Mutating a minibinder against a lasso peptide biosynthesis B2 protein

Target, the lasso peptide biosynthesis B2 protein from Solirubrobacterales: MRRRPEIADARAAWWTWRAVRDVRAQLRAGAVRDVRVPAPPAVPERAGRAVRLILRRESPSCFERSLVLQRWLAAQGQPVDLIVGTEGGARGNFTAHAWLDGESQPDGHRYVEMLRLAP

Starting binder: RRAERLSPDDPEYRAALQDIKQGGLLGDGRPGVEALRPSQSRRVRERIRRDGREFSRKVDAVAAAEDPARRAALKAEARDFLQERFPGLFVPR

This is the structural model for those sequences.
């Protein structure tokens, strides 16, 4: 039985909102590798538009965004690794960034991969 | 002569690592060591900054290496340093 598209989008959106909050709390409490993103609902791939809309609206960190999106894609049969990279800086200031394998990097950065997480 | 080492198990050291994490390293991309607060002891702040300089040098060496085998070895060294001196940021303690 097919559900109506707007119901699937609403379920995906609500899940995304909760997942961002849950991931945010887990990142405050522990390491990136320990984060467990809650399972998304069983809905069609097209509902990913709602996932991406909520991610954009919630303004998550790169770590929060990447973790939530990775979990969604894995549930849709599209597993992709999450990469954490670091970049050194003047006076020992280093930064970190998270992205999904295959995504473009921000211009002007040469992040060195430190951690790679399978879904 | 053995150098004095402030252990990552030290509660003040752990609090400083939490400040780095909460100060935006895992969020808005602020440099990790810039999130240290003046309220933390000078000893802890100076050690964390020293560790940050060492880590930054190791990451730069990885980025500059052209030989794949050397690059891999330097990357492993940087990962080991990160896990030793900055536990709990990316990997479990």
């Amino acid at each position: 039985m097919r559900r109506r598209p707007e119901i699937a989008d609403a379920r995906a959106a609500w899940w995304t909102w909760r997942a961002v909050r849950d991931v945010r709390a887990q990142l405050r409490a522990g390491a990136v590798r320990d984060v467990r993103v809650p399972a998304p609902p069983a809905v069609p791939e097209r509902a990913g538009r709602a996932v991406r809309l909520i991610l954009r609206r919630e303004s998550p960190s790169c770590f929060e965004r990447s973790l939530v999106l990775q979990r969604w894609l894995a549930a849709q049969g599209q597993p992709v690794d999450l990469i954490v990279g670091t970049e050194g800086g003047a006076r020992g200031n280093f930064t970190a960034h998270a992205w999904l394998d295959g995504e473009s990097q921000p211009d002007g950065h040469r992040y060195v991969e430190m951690l790679r997480l399978a879904p | 002569r053995r150098a004095e080492r402030l252990s990552p198990d030290d509660p003040e050291y752990r609090a400083a690592l939490q400040d780095i994490k909460q100060g935006g390293l895992l969020g808005d991309g602020r440099p990790g060591v810039e999130a240290l607060r003046p309220s933390q002891s000078r000893r802890v702040r100076e050690r964390i900054r020293r560790d940050g300089r060492e880590f930054s040098r190791k990451v730069d060496a990885v980025a500059a290496a052209e030989d794949p085998a050397r690059r891999a070895a330097l990357k492993a060294e940087a990962r080991d340093f990160l896990q030793e001196r900055f536990p709990g940021l990316f990997v479990p303690r």

All structures and binding outcomes described here were predicted by computation, and none was measured in an assay.

1. The first trial introduced Gln18→Arg and Gln22→Leu into the binder's first helix, and predicted binding was stronger. Position 18 gave up a hydrogen bond to the backbone of target Arg28, but Leu22 packed against that residue, which Gln22 had only grazed. Leucine may suit the nonpolar stem of an arginine side chain, although neither mutation was tested alone. This variant became the template.

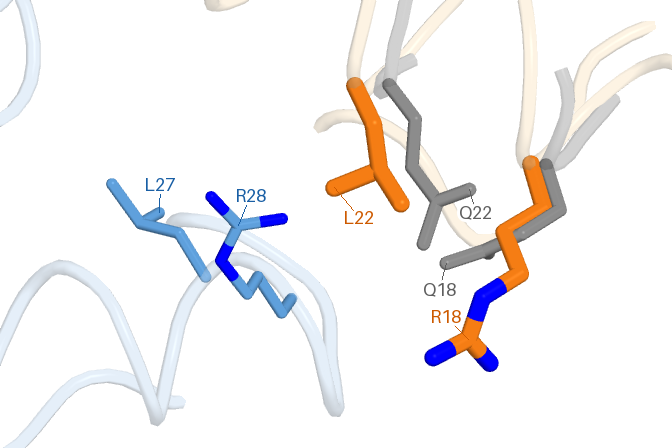
Gln22→Leu and Gln18→Arg beside target Leu27 and Arg28, with old side chains gray, new ones orange and target residues blue. In every panel, a dashed line is a polar contact in that particular model; some don't hold up in repeat predictions, and the text doesn't count them.

2. With Phe55→Leu and Val62→Ile, both in the second helix, predicted affinity fell sharply. In the template, Phe55 had lain against target Thr86, Phe94 and Met114, and Val62 against target Val112. The variant could not be placed reliably on the target, so its contacts offered no explanation.

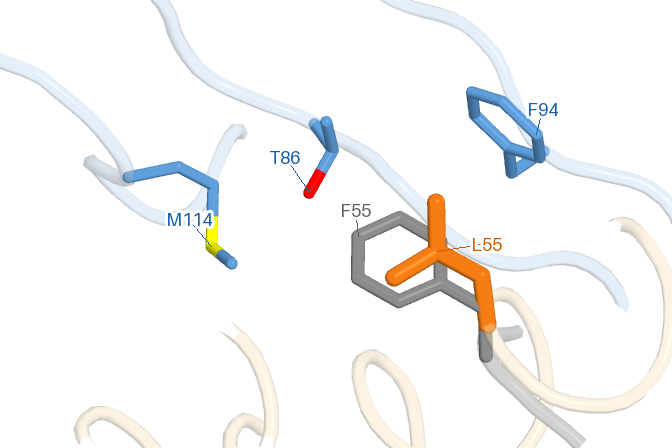
Phe55→Leu with target Thr86, Phe94 and Met114.

3. Pairing Phe55→Leu with Lys75→Arg in the third helix also made predicted binding much weaker. Leu55 kept target Phe94 but lost Thr86 and Met114, suggesting that it could not span the surface covered by the aromatic ring. Arg75 only brushed target Val112 and Glu113, whereas lysine had packed against Glu113. Binder Phe90 also lost its backbone hydrogen bonds to target Val32 and Arg33.

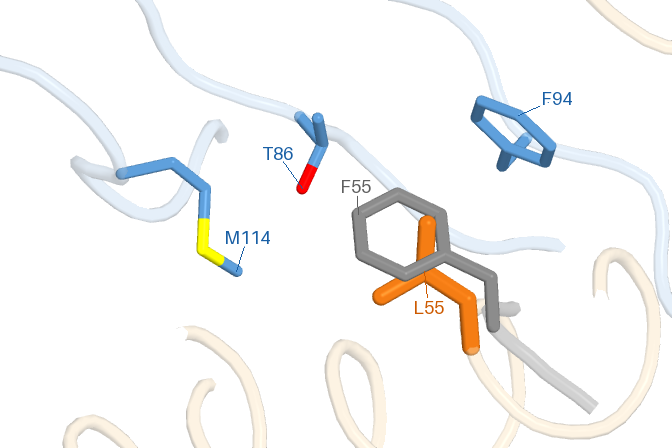
Phe55→Leu near target Thr86, Phe94 and Met114.

4. Leu26→Met in the first helix and Pro92→Arg near the C-terminus produced a large decrease in predicted affinity. Leu26 had packed against target Phe63 and hydrogen-bonded through its backbone to Ser61; methionine lay against target Arg24, Leu27 and Arg28 instead. Arg92 lost the proline's packing on target Arg33 and scarcely reached Asp34. Both replacements were more flexible and may have held these contacts less well.

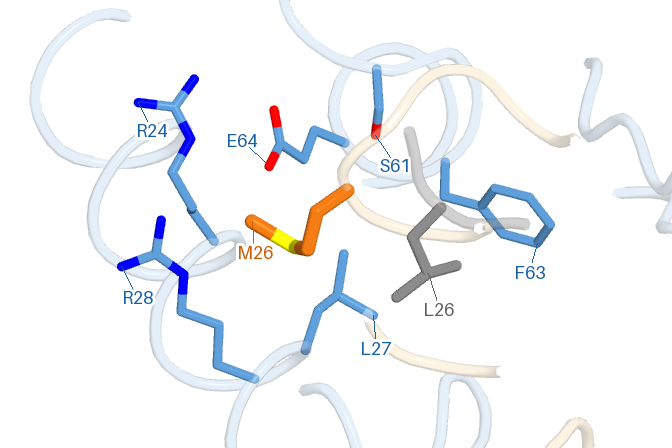
Leu26→Met among target Arg24, Leu27, Arg28, Ser61, Phe63 and Glu64.

5. Predicted binding was far weaker with Leu22→Phe and Val33→Leu. The ring at position 22 reached target Leu27 as well as Arg28. In the loop after the first helix, however, Leu33 only skimmed target Gly92 and Asn93, where valine had packed against Asn93. Binder Phe90 also lost its backbone bond to target Arg33, and these losses may have outweighed the added contact.

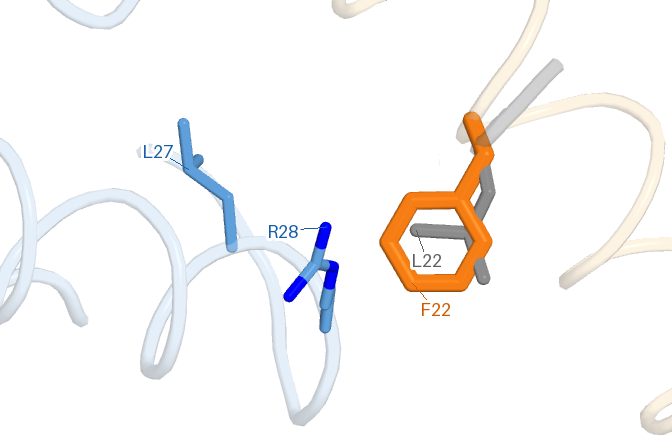
Leu22→Phe beside target Leu27 and Arg28.

6. The next trial combined Leu82→Ala and Phe90→Arg, and predicted affinity dropped steeply. Leu82, in the third helix, had touched target Met114, while Phe90, in the C-terminal loop, had nestled among target Phe63, Val84, Thr86 and Ala96. No dependable model of the complex emerged. Trimming a nonpolar side chain and putting a charge into a largely hydrophobic site were both plausible causes.

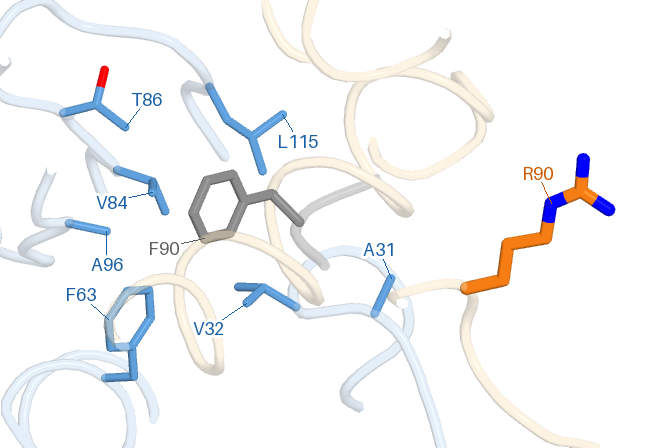
Phe90→Arg, overlaid on the template's pose, with target Ala31, Val32, Phe63, Val84, Thr86, Ala96 and Leu115.

7. With Gly24→Leu in the first helix and Gly27→Asn in the following loop, predicted affinity increased. Neither glycine had made a lasting contact, and Asn27 made none either, but Leu24 packed against target Phe94 and Thr95. Binder Arg18 and Lys21 also gained hydrogen bonds to the backbone of target Arg28, though some packing elsewhere was lost. Leucine could have both covered nonpolar surface and steadied the helix, but its share of the gain was not isolated. Both mutations joined the template.

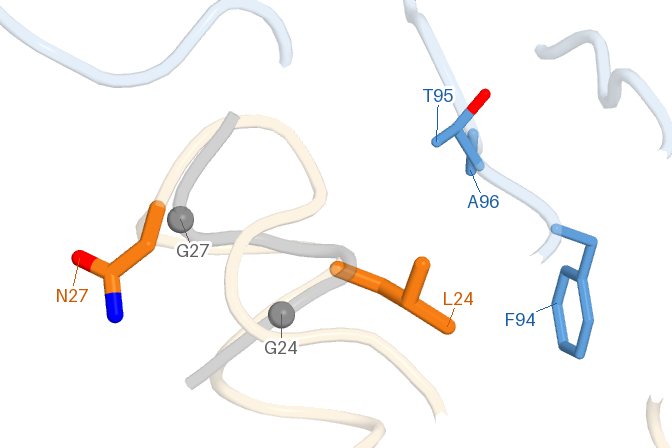
Gly24→Leu and Gly27→Asn with target Phe94, Thr95 and Ala96.

8. Leu25→Tyr together with Phe55→Leu weakened predicted binding. Tyr25, in the first helix, kept the leucine's contacts with target Val32, Ser61 and Phe63, adding packing on Leu27 and Ala31 and a hydrogen bond to the Val32 backbone. Leu55 again lost target Thr86, and binder Leu24 and Leu82 both left target Phe94. Thinner packing around Phe94 may have cost more than the tyrosine supplied.

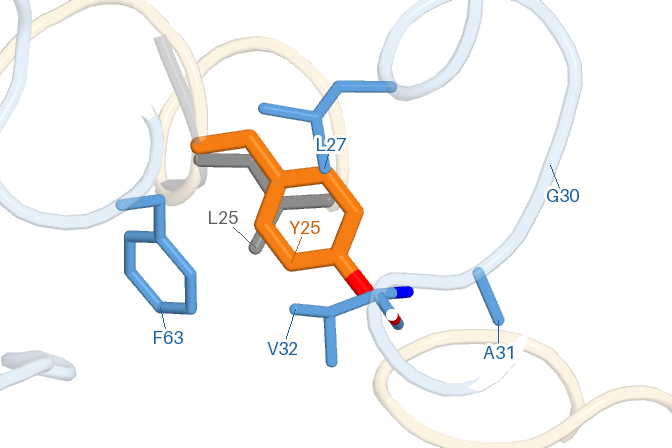
Leu25→Tyr among target Leu27, Gly30, Ala31, Val32 and Phe63.

9. A large loss of predicted affinity followed Val62→Ile and Phe86→Leu. Isoleucine packed against target Val112 just as valine had. Leu86, in the loop after the third helix, made no stable contact, whereas phenylalanine had met target Phe94. Losing this aromatic pairing was the more evident explanation, although the isoleucine could not be cleared.

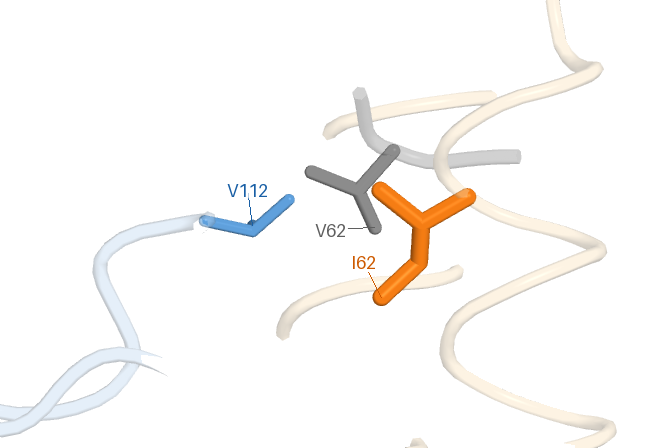
Val62→Ile beside target Val112.

10. When Leu25→Gly was combined with Phe55→Tyr, predicted binding became much weaker. Tyr55 preserved the ring's packing and added a hydrogen bond to target Thr86. Gly25, however, lost target Val32 and hardly touched Ser61 or Phe63, and binder Lys21 lost its bonds to the backbone of target Leu27 and Arg28. Glycine probably left a gap and loosened the helix, which would have masked any benefit from tyrosine.

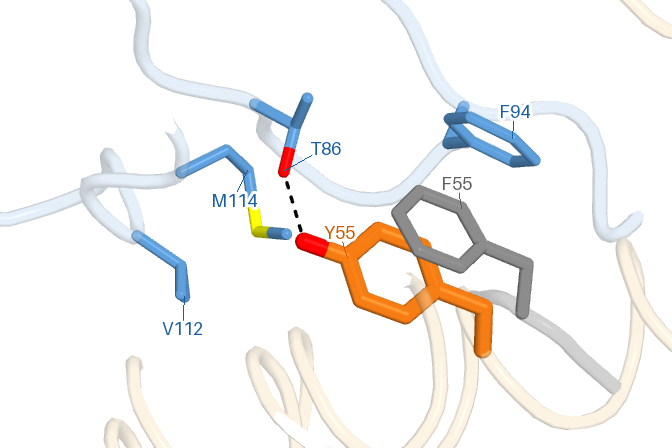
Phe55→Tyr with target Thr86, Phe94, Val112 and Met114.

11. Predicted affinity decreased with Leu25→Phe and Arg79→His. Phe25 reproduced the leucine's contacts with target Val32, Ser61 and Phe63. In the third helix, Arg79 had packed against target Met114 and hydrogen-bonded to its backbone, but histidine made only glancing contact, perhaps because it was too short. Binder Phe90 also lost target Phe63, and binder Leu89 its backbone bond to target Val32.

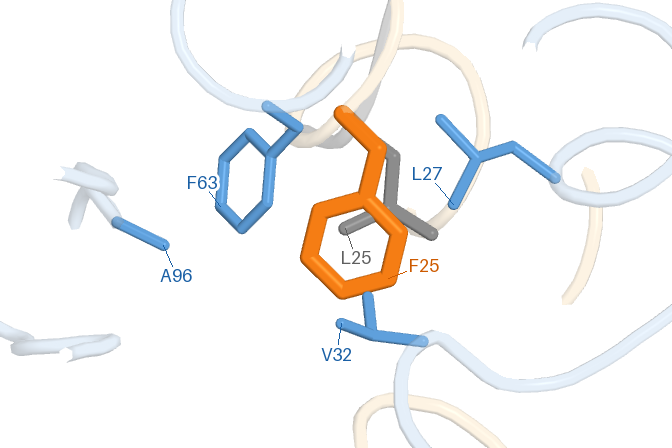
Leu25→Phe among target Leu27, Val32, Phe63 and Ala96.

12. Ala63→Leu in the second helix and Leu89→Ala in the C-terminal loop left predicted binding far weaker, with no trustworthy model of the complex. Both original residues had bonded through their backbones, Ala63 to target Arg110 and Leu89 to target Val32. The replacements could in principle have done the same, so the contacts did not explain the result.

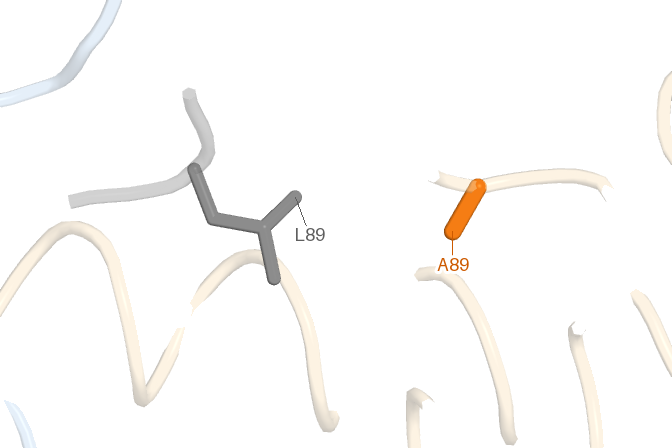
Leu89→Ala, overlaid on the template's pose, with no target residue near enough to draw.

13. This trial joined Phe55→Leu to Phe86→Gln, and predicted affinity decreased greatly. The binder's placement was too uncertain for new contacts to be read. Both phenylalanines had packed against target Phe94, so removing them together probably stripped that ring of much of its nonpolar cover.

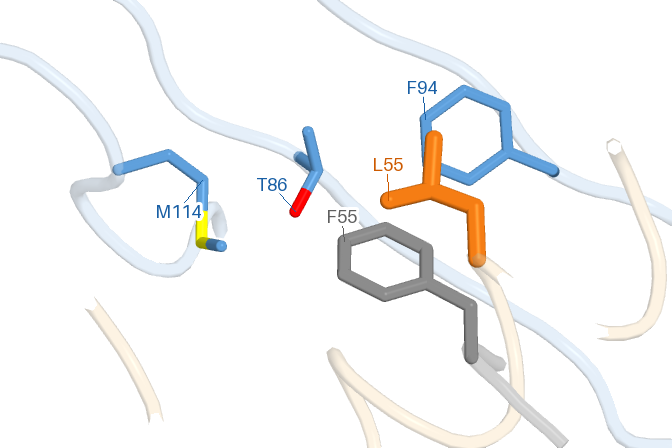
Phe55→Leu alongside target Thr86, Phe94 and Met114.

14. With Val33→Trp and Phe90→Leu, predicted binding was essentially unchanged. Valine had made a backbone hydrogen bond to target Asn93; tryptophan packed against Asn93 and Phe94 and bonded to the Phe94 backbone. Leu90 kept the backbone bonds to target Val32 and Arg33 and the packing on Val84, and reached Leu115, but lost Phe63, Thr86, Ala96 and Met114. Binder Glu34 lost its salt bridge to target Arg91. Gains and losses may have cancelled, and the template was retained.

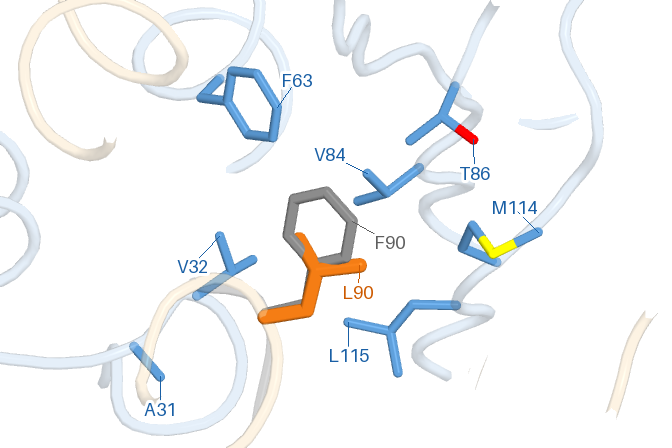
Phe90→Leu with target Ala31, Val32, Phe63, Val84, Thr86, Met114 and Leu115.

15. Predicted affinity was much lower with Leu25→Val and Phe86→Lys, and no reliable bound arrangement was found. Valine, shorter and less suited to a helix, may have failed to fill the leucine's place against target Val32 and Phe63. Lysine put a flexible, charged side chain where a ring had met target Phe94.

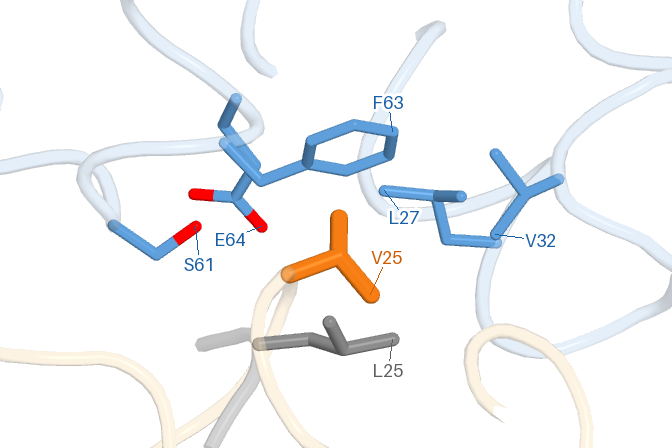
Leu25→Val near target Leu27, Val32, Ser61, Phe63 and Glu64.

16. Lys21→Leu in the first helix and Gly32→Asn in the following loop greatly weakened predicted binding. Lysine had hydrogen-bonded to the backbone of target Leu27, Arg28 and Gly30, which a leucine side chain cannot do. The binder shifted, leaving Leu21 grazing target Ala96 and Asn32 without even the glycine's faint contact with target Asn93. Binder Arg18 and Leu22 both lost their hold on target Arg28, suggesting that the lysine had helped position the helix.

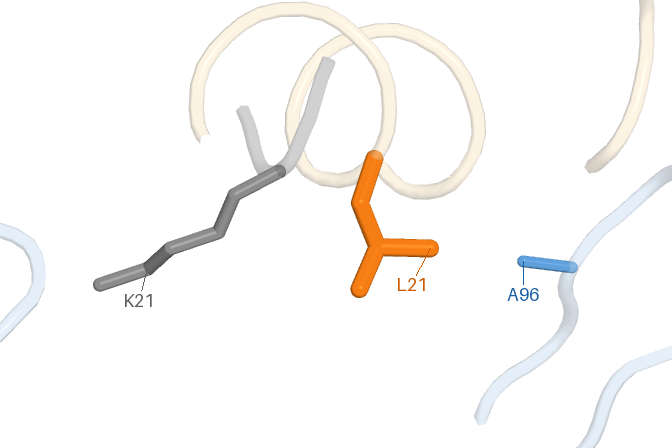
Lys21→Leu near target Ala96, with the template overlaid on the variant's pose.

17. Arg79→Phe with Phe86→Met brought a steep decrease in predicted affinity, and the complex could not be modelled with confidence. Phenylalanine could not supply the arginine's hydrogen bond to the backbone of target Met114. Methionine, though nonpolar, lacked the flat face that Phe86 had offered target Phe94. Either change could have been responsible.

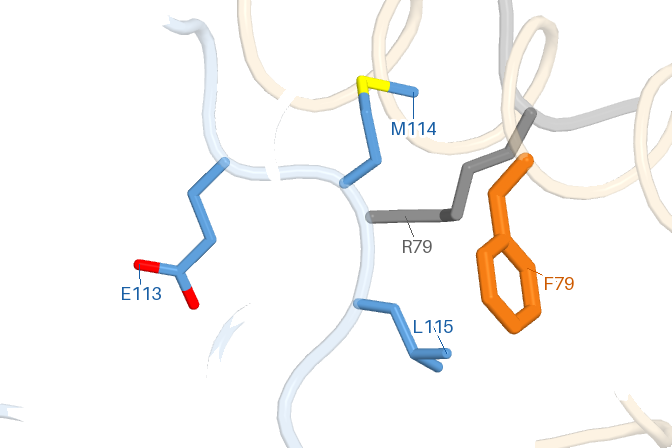
Arg79→Phe beside target Glu113, Met114 and Leu115.

18. After Glu34→Pro and Ser56→Leu, predicted binding was far weaker, and the binder had no well-defined position. Glu34, in the loop after the first helix, had formed a salt bridge with target Arg91. Ser56, in the second helix, had sat against target Gly88 and hydrogen-bonded to the Gly89 backbone. Neither new side chain could make those polar interactions, and leucine may also have crowded the target's glycine-rich loop.

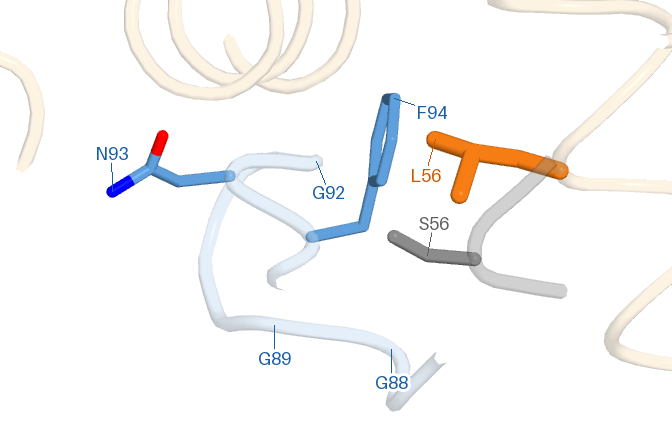
Ser56→Leu, overlaid on the template's pose, with target Gly88, Gly89, Gly92, Asn93 and Phe94.

The best design was the template established in trial 7, carrying Gln18→Arg, Gln22→Leu, Gly24→Leu and Gly27→Asn. Its interface was modelled with confidence, and its predicted binding was much stronger than that of the starting binder.

Final binder: RRAERLSPDDPEYRAALRDIKLGLLLNDGRPGVEALRPSQSRRVRERIRRDGREFSRKVDAVAAAEDPARRAALKAEARDFLQERFPGLFVPR

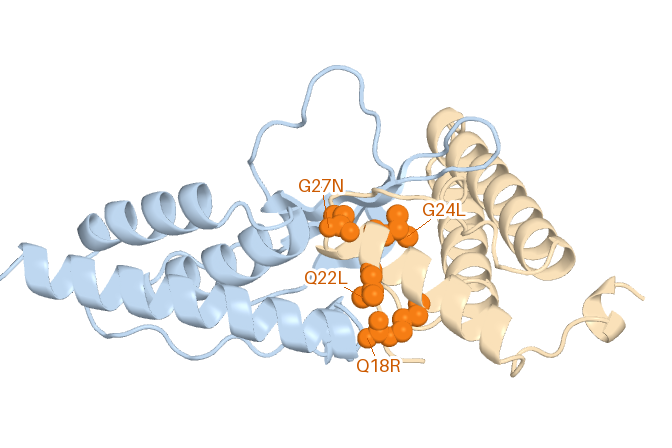
The final complex, with the target pale blue, the binder pale orange and side chains that differ from the start shown as orange spheres.

Because mutations came in pairs, the preferences at individual positions remain inferences. The predictions favored nonpolar cover around target Phe94, supplied by binder Leu24, Phe55, Leu82 and Phe86. Every variant that lost the aromatic ring at position 55 or 86 had lower predicted affinity. At the patch around target Val32 and Phe63, they favored leucine at binder position 25 and a large nonpolar residue at 90, whose backbone paired with target Val32 and Arg33. Leucine at 90 was tolerated in the company of Trp33. Leucines at binder positions 22 and 26 covered the target helix around Arg28.

Around these patches, the predictions favored polar side chains able to reach the target's backbone: binder Arg18 and Lys21 near target Arg28, binder Ser56 at target Gly89, and binder Arg79 at target Met114. Binder Glu34 supplied a countercharge to target Arg91. The changes to avoid, on this computed evidence, were shrinking Leu25, removing the ring at 55 or 86, placing a charge at 86 or 90, and replacing Lys21, Glu34, Ser56 or Arg79 with nonpolar residues.